The binder covers a patch of a LuxR family transcriptional regulator from Mycolicibacterium sp. P9-64 where helices meet loops. Leucines, prolines, a cysteine and a tryptophan give this surface a largely nonpolar character, broken by acidic side chains and exposed backbone.

Target sequence: MSAMPVRHVPERESATTHHDALDEAITNAFTAVEPLIRIVARWPHVVAPAYVVVVDRPGHPLRDLVISDLPRDRWPAPFDELARGKAALTARTGMPSRRVLQDRLDLLEPGDPCWFGSVIDTAHGLVVAASGGPEDVDEMISRAVLDLIRIPAVLRAREEALRRGPHKLTFQLP

Starting 64-residue minibinder: MTRRERRRAERLARELERVLERPGDRLSVSRRDFENLRQVFPEMYRVGVRQVGDRVVLAHVDDA

Modelled complex:
């Protein structure tokens, strides 16, 4: 006589499942972007390490990606701290670091990094930042990662809109 | 950045290094000079930045 194991699923399972979907989207985005980052890292005069961070709007860290042939003690700058600092600046200000540097230097605080490289999607509350390359390239990497993360959420929203019925469907496509 | 602009930015970077070594020192630059300086000074993470009128004031991050 054997008894089935008692269910041990706490209420956290629903929150964990939502977190797993986001985590999967981030993993897929990192997988897709990594070959492009490695191409950039081989470009003449580009610093080899690349550090990418994803944070939520309050600034809580979600994931990072490290692409480096060098150990951290051989990095010419603390690219992990810089990427996190860019993300924090963008989470705090609600704007890409480029916008702060170009239009709103009054929003900088001591310790904030002074480079492009962080971007935000306010609709989903996500910030991505990158460091290690030229500041324009770091920003392009961050934008690519953010857009890749957004794809599944956009597709789910379109799928849900289609399910709600024909009388509610007022668009053909976005 | 032109060759002349780069040379000026490199001179400003050397001045900024000296500022970072002296508590309370400041370096005031134009916005264009600040833009160029960010491209040539690898230790900008140590620098506190504040806009004062049309100038950009640079100091050690602990002093900013």

All structures and binding outcomes here come from computed models of the complex, with nothing measured. Mutations are always in the binder, and each variant is compared with the baseline, the best design so far.

## Variant 1: R31Y, Q39H, Y45H

Binder R31 hydrogen-bonds to the backbone of target L101 and Q102 and rests on L105. Q39 hydrogen-bonds to target E135, and Y45 lies against target P78 and L82. Replacing all three is predicted to impair binding. The variant has no reliable placement, so the cause stays open.

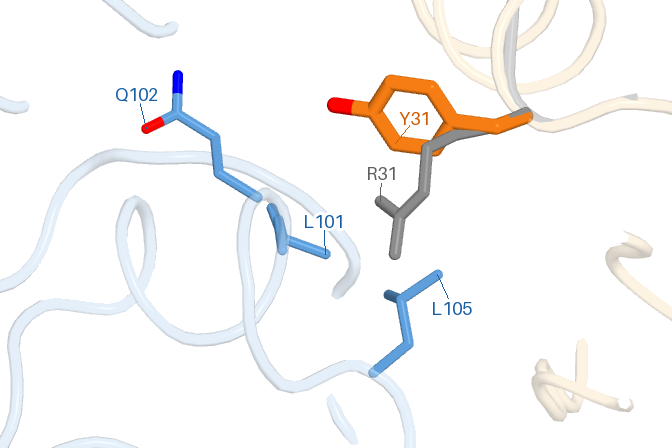
R31Y overlaid on the baseline pose, with the old side chain gray, the new one orange and target L101, Q102 and L105 blue. Dashes in these pictures mark polar contacts in a single prediction; the description keeps to bonds found in a majority of the models.

## Variant 2: R38L, Y45F

R38 forms a salt bridge with target E135 and hydrogen bonds with C114 and W115, while Y45 covers target P78 and L82. Predicted affinity falls. The new contacts are uncertain, but leucine cannot form the salt bridge, a plausible cost.

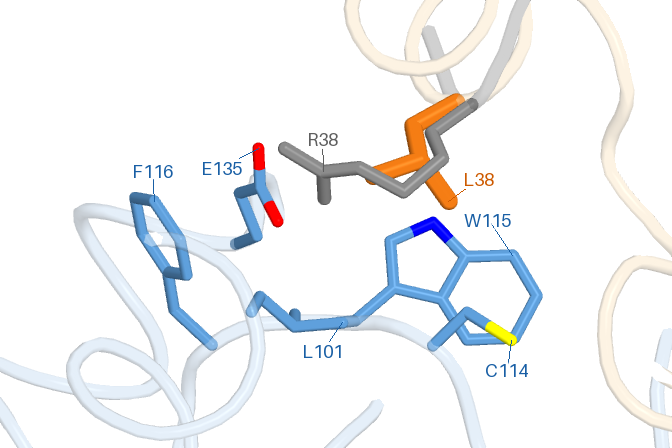
R38L overlaid on the baseline pose, near target C114, W115 and E135.

## Variant 3: R31F, M44F

Phenylalanines replace R31, which meets target L101, Q102 and L105, and M44, which lies against target C114 and W115. The modelled interaction gets weaker. No dependable pose emerges; rigid rings may fit less easily than flexible chains.

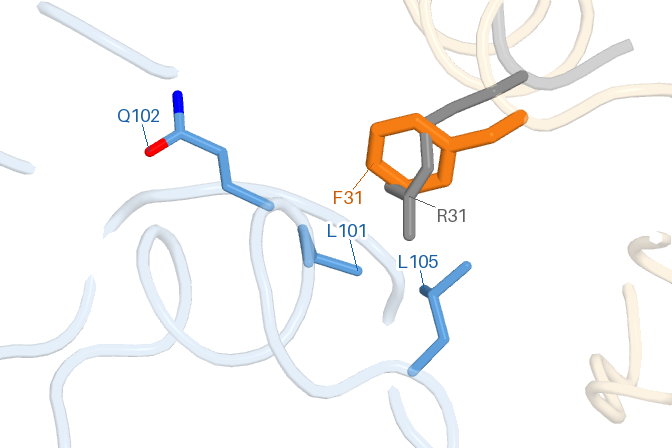
R31F beside target L101, Q102 and L105.

## Variant 4: R31L, Q39M, Y45H

The original R31 and Q39 hydrogen-bond to the target, and Y45 contacts its P78 and L82. This variant is a poorer predicted binder, with an unsettled position. Histidine may be too polar for that patch, though its effect is not isolated.

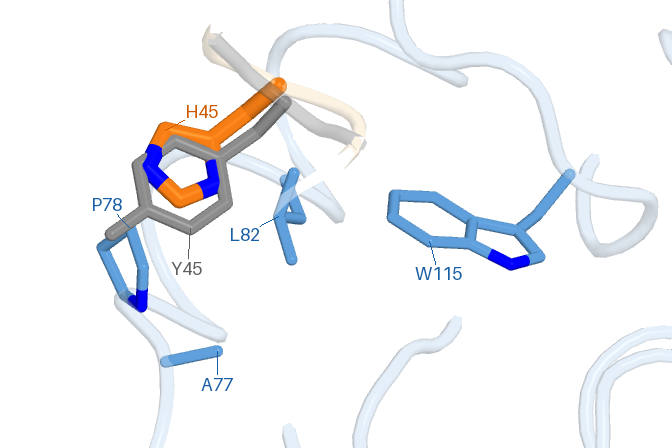
Y45H overlaid on the baseline pose, near target P78, L82 and W115.

## Variant 5: F34Q

F34, on the binder's second helix, leans on target L105. With glutamine there, predicted affinity drops. The complex cannot be modelled with confidence, but this lone mutation suggests that the leucine needs a nonpolar partner.

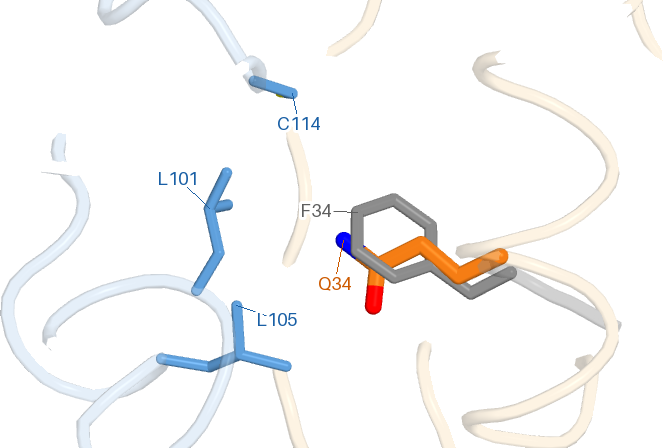
F34Q overlaid on the baseline pose, near target L101, L105 and C114.

## Variant 6: M44I, V49M

Loop residue M44 touches target C114 and W115, and V49, on the second strand, touches target L108 and C114. The two mutations weaken the modelled interaction and leave its geometry unclear. Both remain hydrophobic, so shape may be the problem.

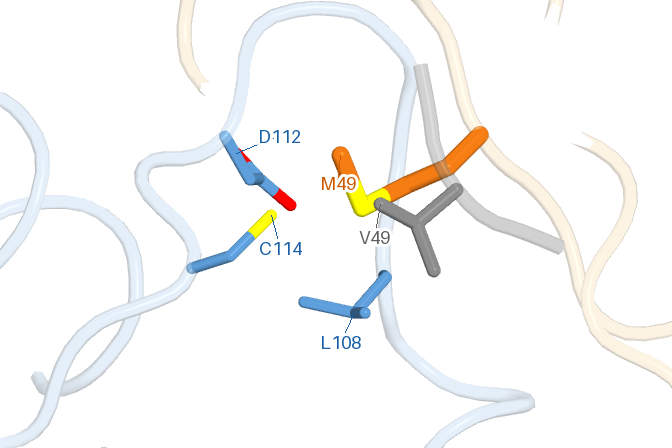
V49M beside target L108, D112 and C114.

## Variant 7: P42F, Y45Q

P42 only grazes target W115, whereas Y45 sits against target P78 and L82. The pair is predicted to impair binding. Without a trustworthy pose, an altered loop shape and lost aromatic packing both remain possible causes.

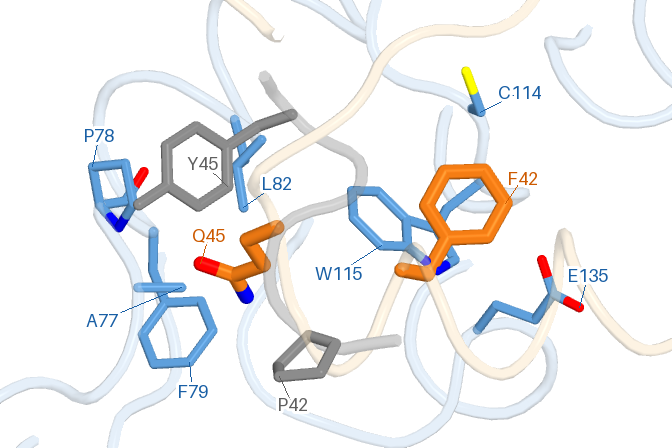
Y45Q and P42F overlaid on the baseline pose, near target P78, L82 and W115.

## Variant 8: R38N, M44L, Q51L

R38 and M44 both engage target C114 and W115, R38 also pairs with target E135, and Q51 rests on target L105. Predicted affinity declines. The new interface is unresolved, although a short, neutral asparagine seems unlikely to do arginine's work.

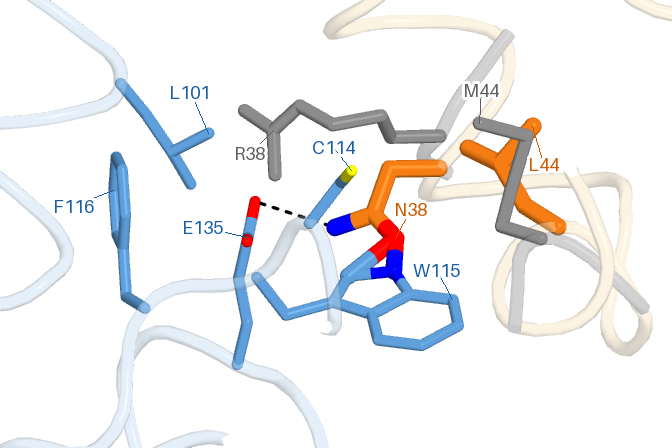
R38N and M44L beside target C114, W115 and E135.

## Variant 9: R31T, M44D

R31 reaches target L101, Q102 and L105, and M44 covers target C114 and W115. The result is a poorer predicted binder that finds no definite placement. Aspartate's charge may be costly against those nonpolar side chains, and threonine may lack reach.

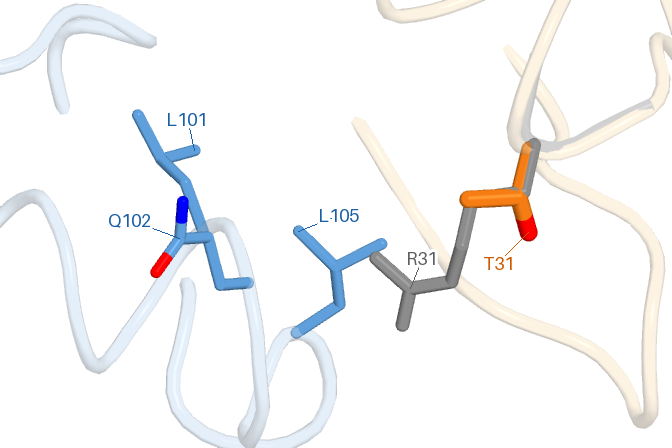
R31T overlaid on the baseline pose, near target L101, Q102 and L105.

## Variant 10: V49K

V49 makes nonpolar contact with target L108 and C114. With lysine in its place, predicted affinity rises sharply, and this variant becomes the baseline.

K49 keeps both contacts and adds hydrogen bonds to the backbone of target P110 and D112, along with a main-chain-to-main-chain bond to P110. Its hydrocarbon stem probably stands in for valine while its charged tip reaches the loop's carbonyl oxygens, a role that the methionine tried earlier cannot fill.

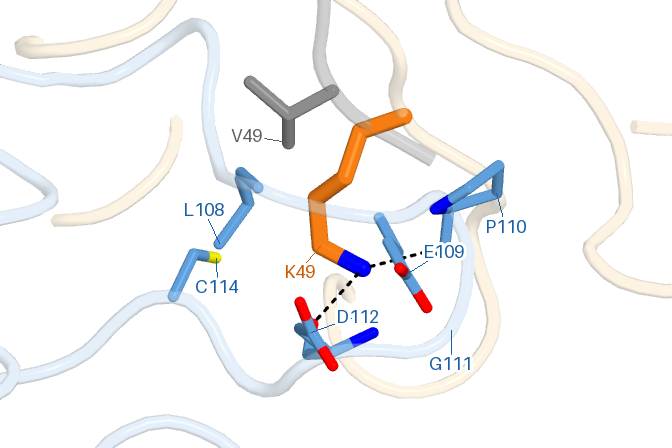
V49K beside target L108, P110, D112 and C114.

## Variant 11: E35S, V61M, A64F

E35 has no lasting contact with the target. Near the binder's C-terminus, V61 skims target P110 and G111, and A64 touches P110. Together the mutations are predicted to improve binding, and all three are carried forward.

M61 now settles against target P110 and G111, F64 lies on P110, and S35 remains unengaged. Larger nonpolar side chains may cover the proline better, though removing a negative charge near an acidic surface could also help.

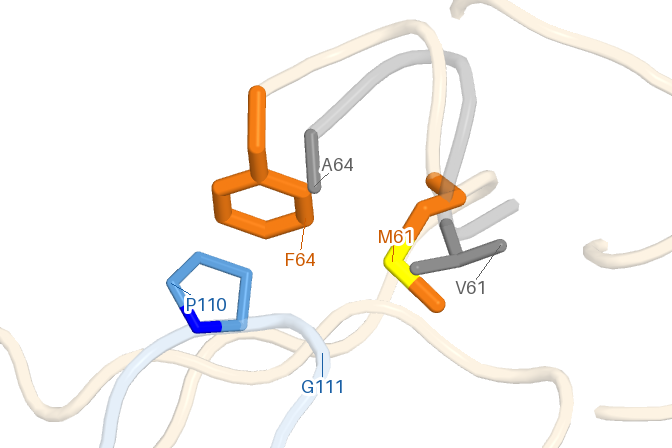
V61M and A64F beside target P110 and G111.

## Variant 12: F34I, F64Y

In this baseline, F34 spans target L105, L108 and C114, and F64 contacts target P110. The modelled interaction gets much weaker.

I34 makes no steady contact, whereas Y64 still meets target P110. Binder K49 loses its packing and a hydrogen bond at that proline, M61 also slips off it, and R38 gains contact with target F116. Isoleucine's shorter reach is the likelier cause, but the two mutations are not separated.

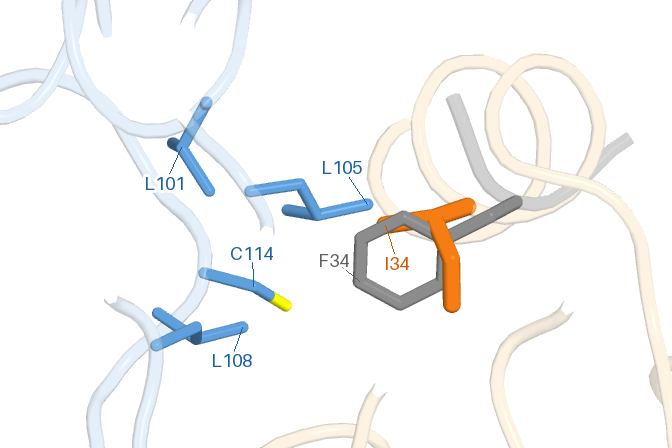
F34I beside target L105, L108 and C114.

## Variant 13: R31K, Q39L

By now R31 only rests on target L105, and Q39 just brushes target E135. This variant is a better predicted binder and becomes the baseline.

K31 and L39 keep those same contacts, so nothing local explains the gain. Elsewhere, binder R50 meets target P110 and Q51 hydrogen-bonds to the backbone of target D106, while K49 and M61 lose packing against the proline. A small shift of the strand may contribute.

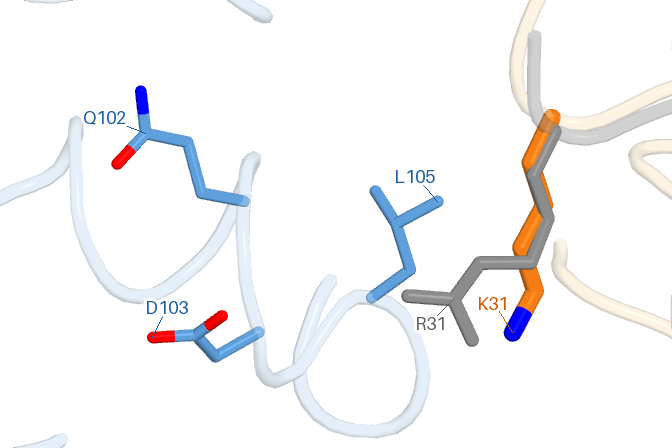
R31K beside target Q102, D103 and L105.

## Variant 14: R50Y, F64Y

R50 and F64 both lie against target P110. Two tyrosines bring a steep fall in predicted affinity, and the binding geometry becomes uncertain. F64Y also appears in variant 12, so its hydroxyl could be unwelcome, but it is never tested alone.

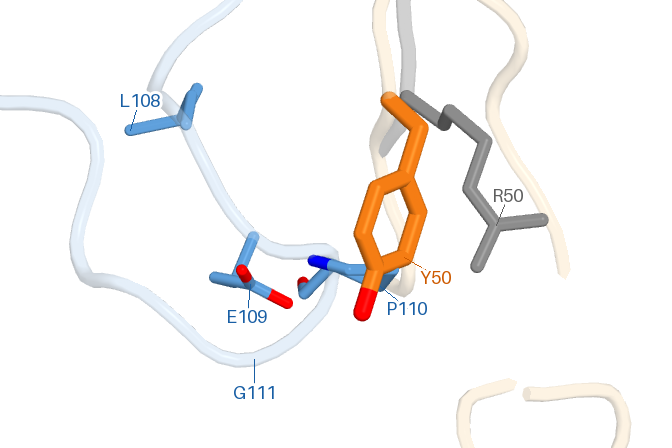
R50Y overlaid on the baseline pose, near target E109, P110 and G111.

## Variant 15: R38W, Q51I

R38 links target C114, W115 and E135, while Q51 touches target L105 and bonds to the D106 backbone. These mutations are predicted to impair binding severely. No convincing pose results, perhaps because the salt bridge and glutamine's polar group disappear together.

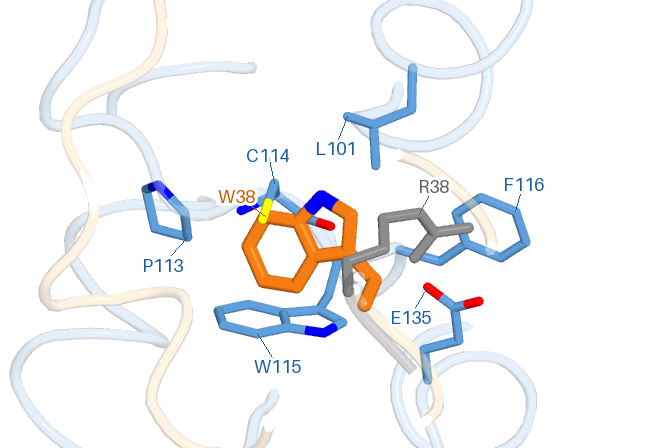
R38W overlaid on the baseline pose, near target C114, W115 and E135.

## Variant 16: K31I, F34W, K49E

K31 and F34 share target L105, F34 also meets target C114, and K49 bonds to the target backbone at P110 and D112. The variant is a far poorer predicted binder, and its contacts cannot be assigned. Glutamate's side chain cannot donate hydrogen bonds to carbonyls, a likely penalty, though the other mutations may add to it.

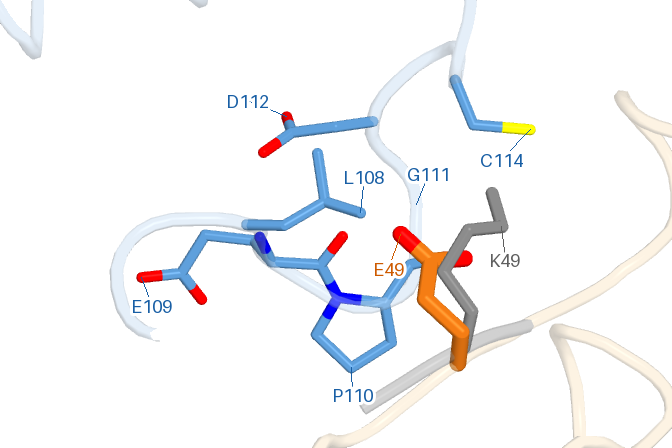
K49E overlaid on the baseline pose, near target E109, P110 and D112.

## Variant 17: R38D, K49A

R38 pairs with target E135, and K49 holds the target loop at P110 and D112. The modelled interaction weakens greatly, leaving no reliable arrangement. Aspartate would probably repel E135, and alanine lacks lysine's reach and amino group.

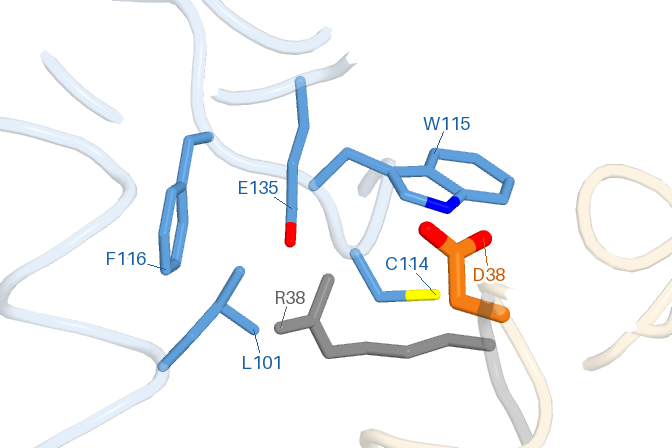
R38D overlaid on the baseline pose, near target C114, W115 and E135.

## The resulting design

The best design is variant 13, a far better predicted binder than the start. It carries R31K, E35S, Q39L, V49K, V61M and A64F.

Final sequence: MTRRERRRAERLARELERVLERPGDRLSVSKRDFSNLRLVFPEMYRVGKRQVGDRVVLAHMDDF

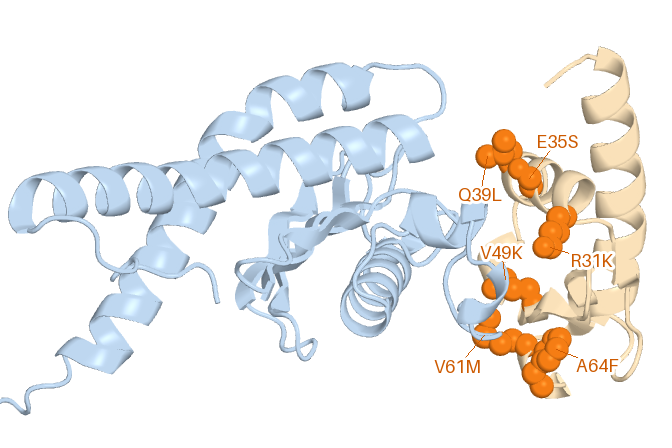
The final complex, with the target pale blue, the binder pale orange and side chains that differ from the start as orange spheres.

The predictions favor long, positively charged side chains facing the target loop from L108 to W115. Lysine at binder position 49 has the clearest support, combining nonpolar packing with hydrogen bonds to the target backbone. Arginine at 38 connects the same loop to target E135, although it is only ever replaced alongside other mutations.

Around them, the models favor nonpolar cover: F34 on target L105 and C114, M44 on target C114 and W115, and Y45 on target A77, P78, L82 and W115. At the edges, K31 and Q51 meet target L105, while R50, M61 and F64 flank target P110 and G111. Apart from F34, these preferences rest on combined mutations.

For predicted affinity, the changes to avoid are removing or reversing the charge at binder positions 38 and 49, giving up the phenylalanine at 34, and making 44 or 45 more polar. Extra hydrophobic bulk is no dependable substitute for a side chain that suits its site.